# Fitting a helical minibinder to a SnoaL-like protein

The target is a SnoaL-like domain-containing protein, possibly just one domain of it. The binding site lies mainly across its β-strands, with neighbouring loops at the edges. Our 67-residue minibinder lays two helices against this surface.

Target sequence: MDPKAEAEDIHQRREGKTSKSTAANNKAIVLEAIETLFNKRDYAAAERFWSPNYIQHSAHIAPGRDGLFGLVKSPPDTLNYEHDMIVAEGNLVIVHGRFSGSGAPTSWIAADILVMEEGVLAEHWDDTQDEATSVQSKSGNPMFGSSFPG

Starting binder: HSSRLSPAQAAQFRGLMEMFQRQIERLQREIEQSPGGDGPELQRAYRIIYRAYQALRREFEERLAAQ

The predicted pose of the binder on its target:
């Protein structure tokens, strides 16, 4: 019995279950990458989560890993990110969250789209808005979590 | 794990989908107003954001159906 052929057969049987397991794994990688970079500011540890060929599409961020890491180094050390939603399908991860503590007068609500390749973050698009207060909100619904900012 | 939706979670899904819908509409107008298209980057952005919107929509519908 060829052990390699047996191992490949086992992997193929798991394919249907693997798509959900892959999405859950991608979500965990993205959350750890974000925590390591934005909240811990451990740039050496964070580097391995992003592809060396990382492609940035945000209007606010310079190209590559260097552009992203440079952006994070600029604000005060009070910069903090928290997510309230994360969804994954195929190689996409979508994260909705809030950046606070940047020194700006309002927090930023960000929708981030990440393309995963080989277990790392390879490409990114975003949309960001200033967080609305209850007086500013036309819908009457907070942009993040379950409450408006004070 | 849990597939139930709180009112706050439902509002977050709707808000995020609305945000991506606005991006999709902007990109669609840019594509339509540019003769011969803008090349691969604009088309890629449109396709990725559209996939993201659909992923959110499917997740939301699944969570609603589980209630």
């Amino acid at each position: 019995m060829d052990p390699k052929a047996e191992a490949e057969d086992i992997h193929q049987r798991r394919e249907g279950k693997t798509s959900k397991s892959t999405a859950a794994n991608n979500k965990a990688i993205v959350l750890e990458a974000i925590e390591t970079l934005f909240n811990k500011r451990d740039y050496a540890a964070a580097e391995r989560f992003w592809s060396p060929n990382y492609i940035q599409h945000s209007a606010h961020i310079a190209p590559g890993r260097d552009g992203l890491f440079g952006l994070v180094k600029s604000p005060p050390d009070t910069l903090n990110y928290e997510h309230d939603m994360i969804v994954a399908e195929g190689n996409l991860v979508i994260v909705h969250g809030r950046f606070s503590g940047s020194g700006a007068p309002t927090s930023w609500i960000a929708a981030d789209i990440l393309v995963m390749e080989e277990g790392v973050l390879a490409e990114h698009w975003d949309d960001t808005q200033d967080e609305a207060t209850s007086v500013q909100s036309k819908s009457g619904n907070p942009m993040f979590g379950s409450s408006f900012p004070g | 794990h849990s597939s139930r939706l709180s009112p706050a979670q439902a509002a977050q899904f709707r808000g995020l989908m609305e945000m991506f819908q606005r991006q999709i509409e902007r990109l669609q107008r840019e594509i339509e107003q540019s003769p011969g298209g803008d090349g691969p980057e604009l088309q890629r952005a449109y396709r990725i954001i559209y996939r993201a919107y659909q992923a959110l929509r499917r997740e939301f519908e699944e969570r609603l159906a589980a209630q």

Every structure and outcome here is computed, and none has experimental confirmation. Each step makes substitutions in the reference, the best design so far, and they are carried forward only if predicted binding improves.

## 1. Position 12

True or false: p.Gln12His strengthens binding to the target.

Prediction: False; binding gets weaker. In binder helix 1, Gln12 hydrogen-bonds to the backbone of target Gly145. Histidine instead bonds to target Asp84 and the backbone of Pro142 and Met143, and rests against that loop. These added contacts do not explain the decline.

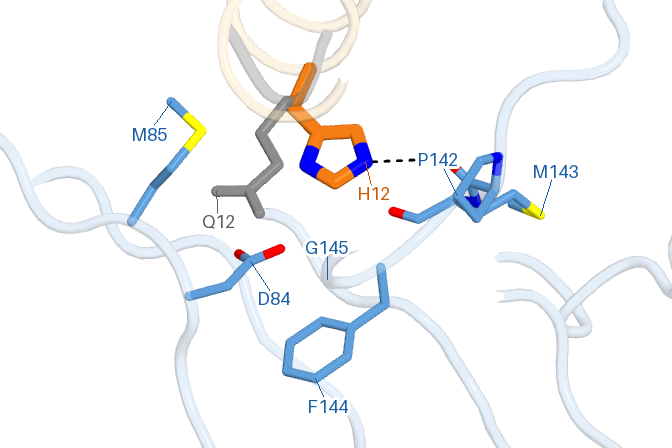
The p.Gln12His substitution near target Asp84 and loop residues Pro142 to Gly145, with the old side chain gray, the new one orange and the target blue. These views use one predicted model apiece and draw its polar contacts as dashes; the text follows the consensus of the predictions, so the two can differ.

## 2. Positions 13, 16 and 58

How would you rate p.Phe13Leu, p.Leu16Phe and p.Arg58Lys together?

Prediction: Neutral, most likely. In helix 1, the smaller Leu13 keeps target Met85 but loses Val87, while Phe16 spreads onto target Ile94, Val95 and Ala111. In helix 2, Lys58 loses arginine's salt bridge to target Glu89. Gains and losses may cancel.

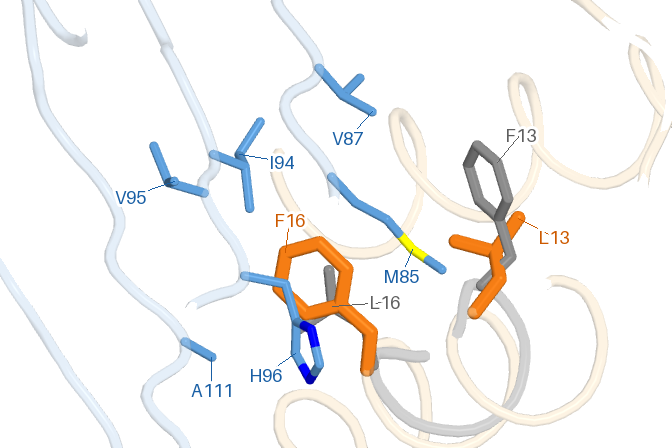
The p.Leu16Phe and p.Phe13Leu substitutions with target Met85, Val87, Ile94 and His96.

## 3. Position 23

What happens to binding if we go with p.Gln23His?

Prediction: It improves. Histidine preserves this helix 1 position's hydrogen bond to target Asp127 and also lies against that residue. The ring plausibly adds close contact without sacrificing the polar partnership. His23 enters the reference.

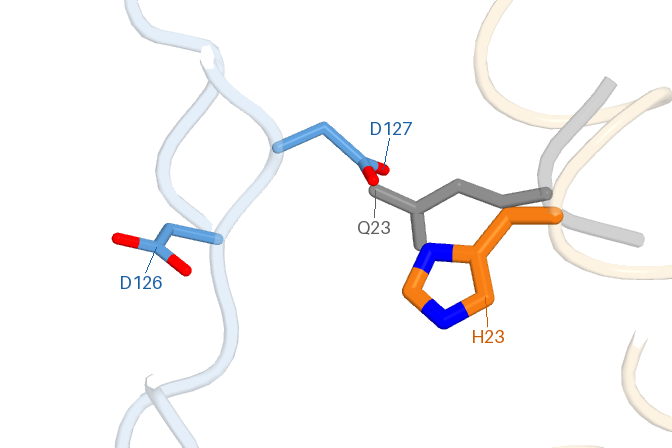
The p.Gln23His substitution beside target Asp126 and Asp127.

## 4. Positions 13, 19 and 26

True or false: combining p.Phe13Gln, p.Met19Phe and p.Arg26Phe strengthens binding.

Prediction: False; binding gets much weaker. In the reference, binder Phe13 covers target Met85 and Val87, Met19 meets target Asp127 and Gln129, and Arg26 pairs with Asp127. The variant cannot be placed reliably, so its contacts are unknown. Making a hydrophobic position polar and removing a charge partner could both hurt, but we cannot apportion blame.

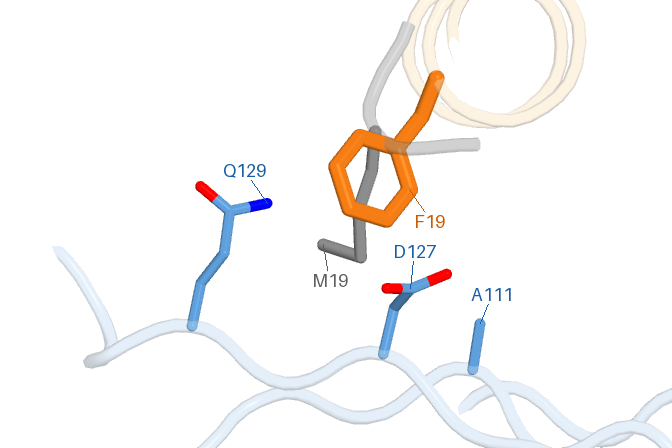
The p.Met19Phe substitution with target Ala111, Asp127 and Gln129.

## 5. Positions 9, 51 and 59

How do p.Gln9Pro, p.Arg51Met and p.Glu59Ser rate as a set?

Prediction: Harmful, most likely. In helix 2, Met51 retains target Leu92 but cannot make arginine's hydrogen bond to Asn91, and Ser59 still touches target Val87. Position 9 only grazes target Met85 either way, though proline can disturb a helix. No single cause is isolated.

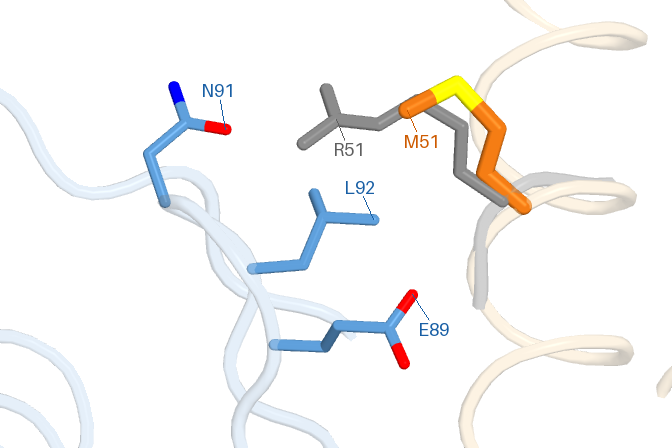
The p.Arg51Met substitution near target Glu89, Asn91 and Leu92.

## 6. Position 16

What does p.Leu16Met do to binding?

Prediction: It improves. In the current reference, Leu16 contacts target His96 and Ala111; methionine keeps both and reaches Met85. Nearby, binder Gln12 gains target Asp84 and His96 while losing a bond to the Pro142 backbone. A longer, flexible side chain may fit this patch more snugly. Met16 is carried forward.

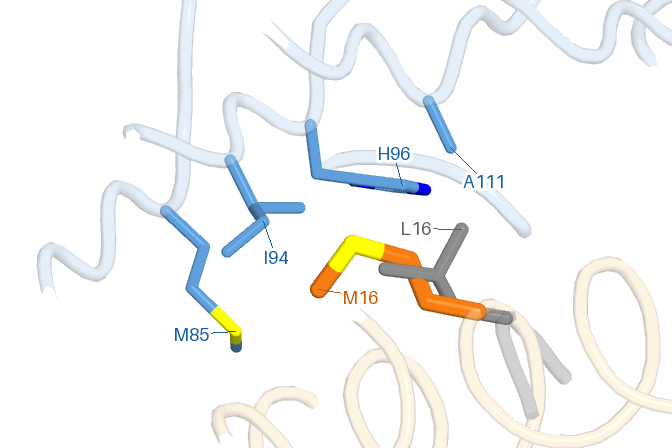
The p.Leu16Met substitution among target Met85, Ile94, His96 and Ala111.

## 7. Position 3

True or false: p.Ser3Gly strengthens binding.

Prediction: False; binding is essentially unchanged. Neither residue makes lasting contact with the target from the binder's N-terminal loop, so there is probably little to gain or lose.

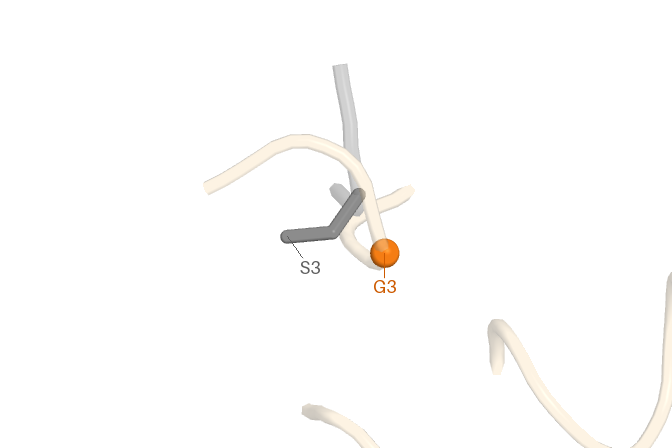
The p.Ser3Gly substitution, with no target residue close enough to draw.

## 8. Positions 26, 58 and 59

What rating would you give p.Arg26Tyr, p.Arg58Ser and p.Glu59Pro together?

Prediction: Harmful, most likely. Both arginine salt bridges, to target Asp127 and Glu89, disappear, as does position 59's contact with target Val87. Binder Arg51 picks up Glu89, apparently without making up the loss. Proline may also strain helix 2.

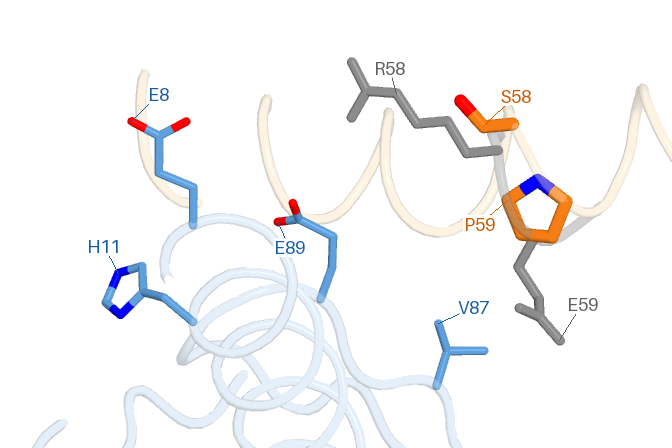
The p.Arg58Ser and p.Glu59Pro substitutions with target Val87 and Glu89.

## 9. Position 20

What happens to binding with p.Phe20Gln?

Prediction: Binding gets weaker. From helix 1, Phe20 covers target Ile94, Ala111 and Ile113. Glutamine abandons them and hydrogen-bonds to target Asp127. One polar bond seems a poor exchange for a nonpolar side chain over this greasy patch.

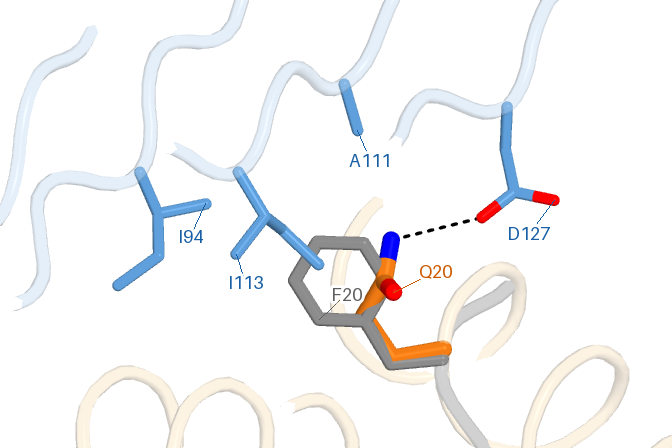
The p.Phe20Gln substitution with target Ile94, Ala111, Ile113 and Asp127.

## 10. Position 44

True or false: p.Arg44Asn tightens binding.

Prediction: False; binding is essentially unchanged. Helix 2 loses its salt bridge to target Glu123, and the shorter asparagine merely brushes Glu123 and Trp125. This charge pair appears dispensable, perhaps because water competes well for both partners.

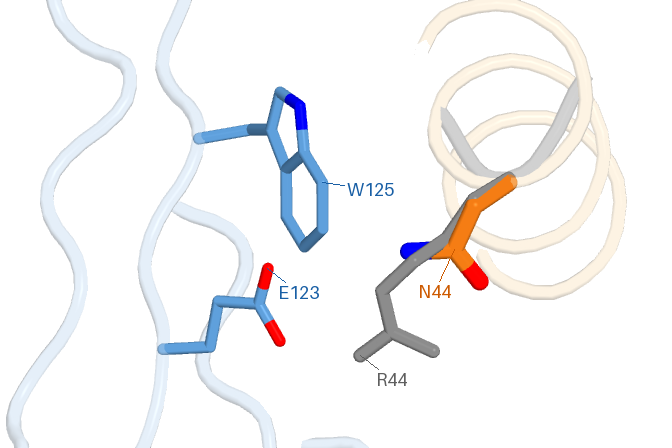
The p.Arg44Asn substitution beside target Glu123 and Trp125.

## 11. Position 9

How would you rate p.Gln9Met?

Prediction: Neutral, most likely. Both side chains lean on target Met85 from early in helix 1. Extra hydrophobicity brings no new partner here.

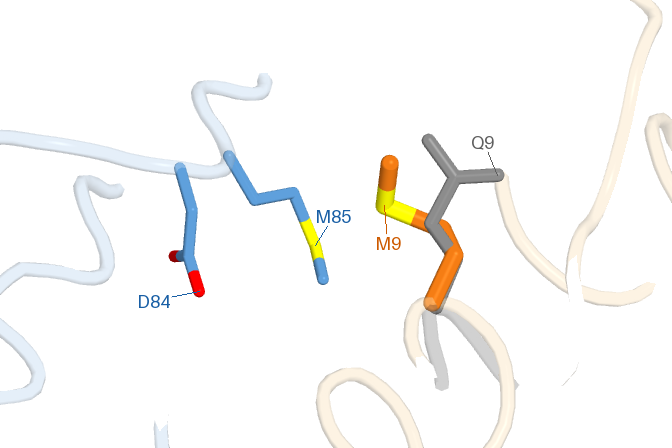
The p.Gln9Met substitution near target Asp84 and Met85.

## 12. Position 55

What happens if we go with p.Ala55Val?

Prediction: Nothing really; binding is roughly unchanged. Valine keeps helix 2 against target Glu89 and adds Ile94, while binder Arg51 gains a hydrogen bond to the Glu89 backbone. There seems to be room for the branched side chain, but little reward.

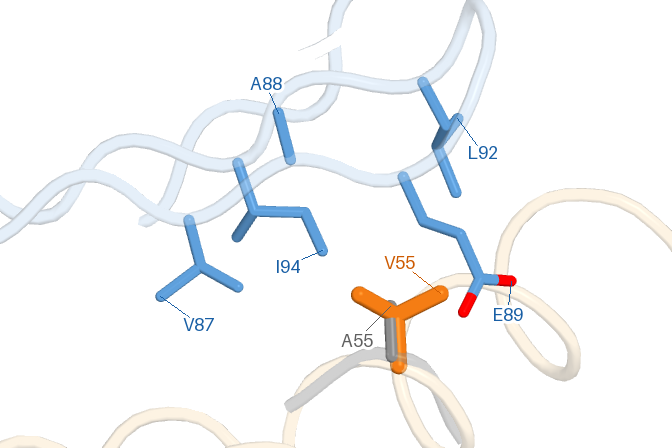
The p.Ala55Val substitution near target Glu89, Leu92 and Ile94.

## 13. Position 56

True or false: p.Leu56Phe strengthens binding.

Prediction: False; binding gets weaker. Phenylalanine keeps leucine's partners, target Val87 and Ile94, and adds Met85. However, binder Phe13 loses Val87, Met16 loses Met85, and Gln12 loses its bond to target Asp84. The bulkier ring on helix 2 seems to crowd helix 1.

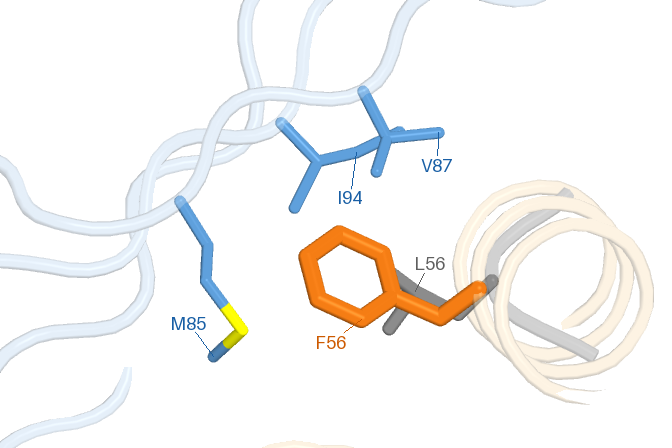
The p.Leu56Phe substitution against target Met85, Val87 and Ile94.

## 14. Positions 12, 20 and 21

How do p.Gln12His, p.Phe20Leu and p.Gln21Glu rate together?

Prediction: Neutral, most likely. His12 keeps the bond to target Asp84 and extends along the loop. Leu20 only skims target Ala111, Ile113 and Asp127, and position 21 stays clear of the target. Leucine may be tolerated better than glutamine because it remains nonpolar, or His12 may mask a cost.

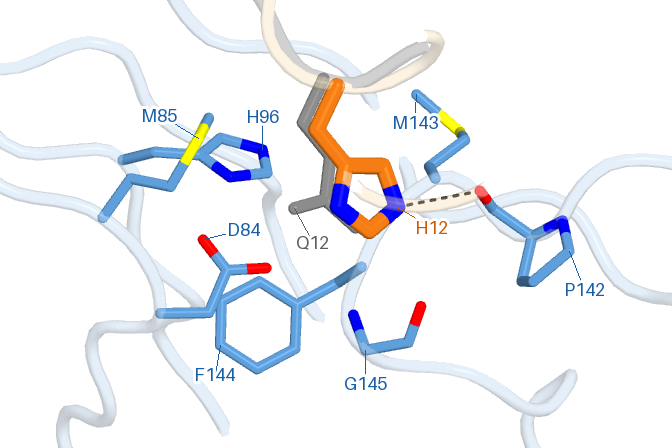
The p.Gln12His substitution with target Asp84, His96 and loop residues Pro142 to Gly145.

## 15. Positions 13, 45 and 55

What happens to binding with p.Phe13Tyr, p.Ala45Ser and p.Ala55Val?

Prediction: It improves. Tyr13 keeps target Met85 but loses Val87. In helix 2, Ser45 adds a hydrogen bond to target Trp125, which alanine only touched, and Val55 again reaches target Ile94. Valine alone was neutral, so the gain probably involves Tyr13, Ser45 or their interplay with it. All three join the reference.

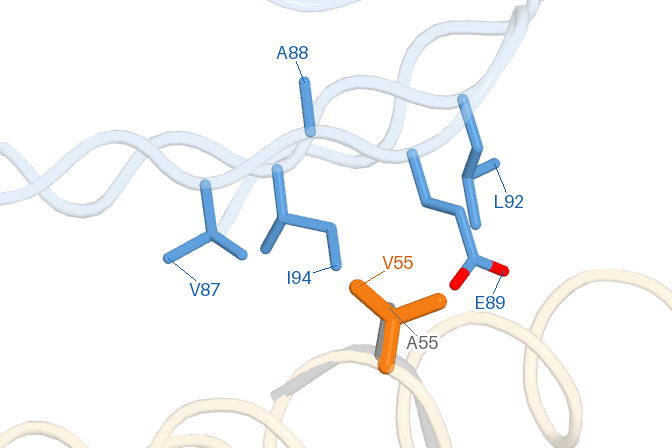
The p.Ala55Val substitution with target Val87, Glu89, Leu92 and Ile94.

## 16. Positions 48, 51 and 58

True or false: p.Ile48Trp, p.Arg51Asn and p.Arg58Tyr together strengthen binding.

Prediction: False; binding gets much weaker. Trp48 adds target Leu92 to isoleucine's partners, Val115 and Trp125. But the arginines' polar links to target Glu89 and Asn91 vanish, and Asn51 and Tyr58 instead meet Ile10 and His11 near the target's N-terminus. Lost polar anchoring and added bulk may both contribute.

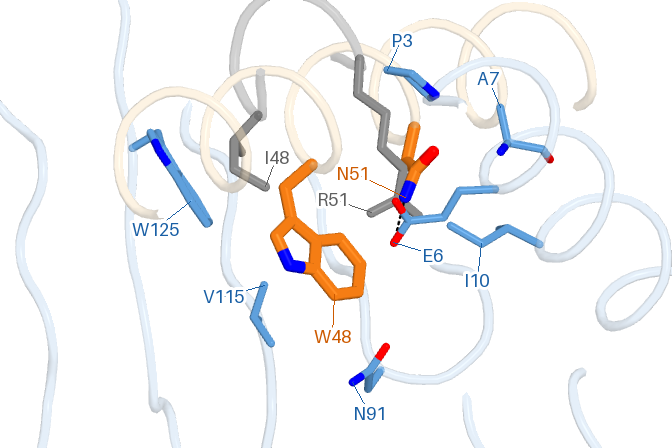
The p.Ile48Trp and p.Arg51Asn substitutions with target Ile10, Asn91, Val115 and Trp125.

## 17. Positions 1, 12 and 49

How would you rate p.His1Ser, p.Gln12His and p.Ile49Val as a group?

Prediction: Neutral, most likely. Binder position 1 stays off the target, and the smaller Val49 preserves helix 2's contacts with target Ile113 and Trp125. His12 again touches more of the target loop, without evident net benefit.

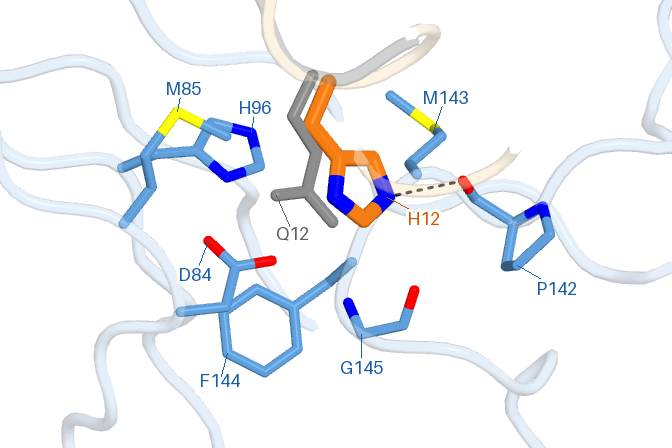
The p.Gln12His substitution beside target Asp84, Met85, His96 and Phe144.

## 18. Position 12

What does p.Gln12His alone do to this reference?

Prediction: Very little; binding is roughly unchanged. Histidine keeps the bonds to target Asp84 and Gly145 and gains loop contacts, but binder positions 9 and 12 both lose target Met85. The same substitution weakened predicted binding in step 1, so its effect seems to depend on its surroundings.

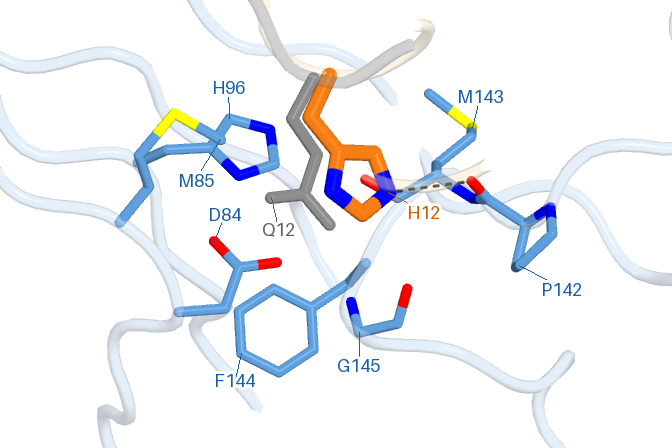
The p.Gln12His substitution near target Asp84, Met85 and loop residues Pro142 to Gly145.

## What the predictions favor

The best design comes from step 15 and carries p.Phe13Tyr, p.Leu16Met, p.Gln23His, p.Ala45Ser and p.Ala55Val. It is predicted to bind far better than the start, with a confidently modelled interface.

Final binder: HSSRLSPAQAAQYRGMMEMFQRHIERLQREIEQSPGGDGPELQRSYRIIYRAYQVLRREFEERLAAQ

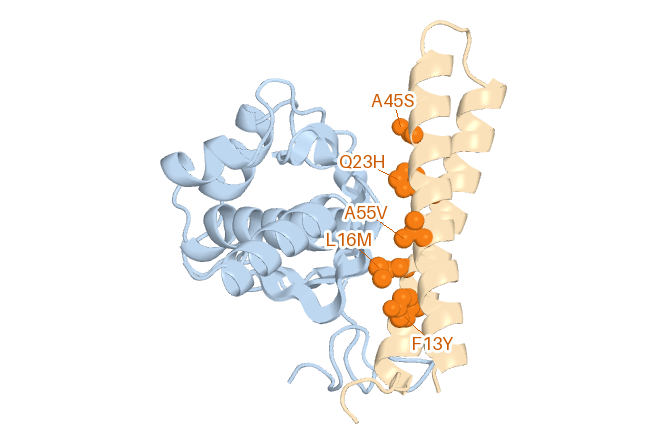
The final complex, with the target pale blue, the binder pale orange and side chains that differ from the start as orange spheres.

The predictions favor a well-fitted nonpolar centre: binder Met16 against target Met85, His96 and Ala111, Phe20 over target Ile94, Ala111 and Ile113, and Leu56 on target Val87 and Ile94. Binder Ile48, Ile49 and Ala52 extend that cover across target Ile113, Val115 and Trp125.

Around it, they favor matched polar partners: binder His23 and Arg26 at target Asp127, Gln12 at target Asp84 and Gly145, and Arg51 and Arg58 around target Glu89 and Asn91. The arginines' individual worth is unresolved, and Tyr13, Ser45 and Val55 are supported only as a set. Binder positions 3, 9 and 44 accept the single substitutions tried.

The predictions argue against glutamine at binder position 20, a bulky ring at 56 and, more tentatively, helix prolines or removing several interface arginines at once. More contacts alone do not assure better predicted binding.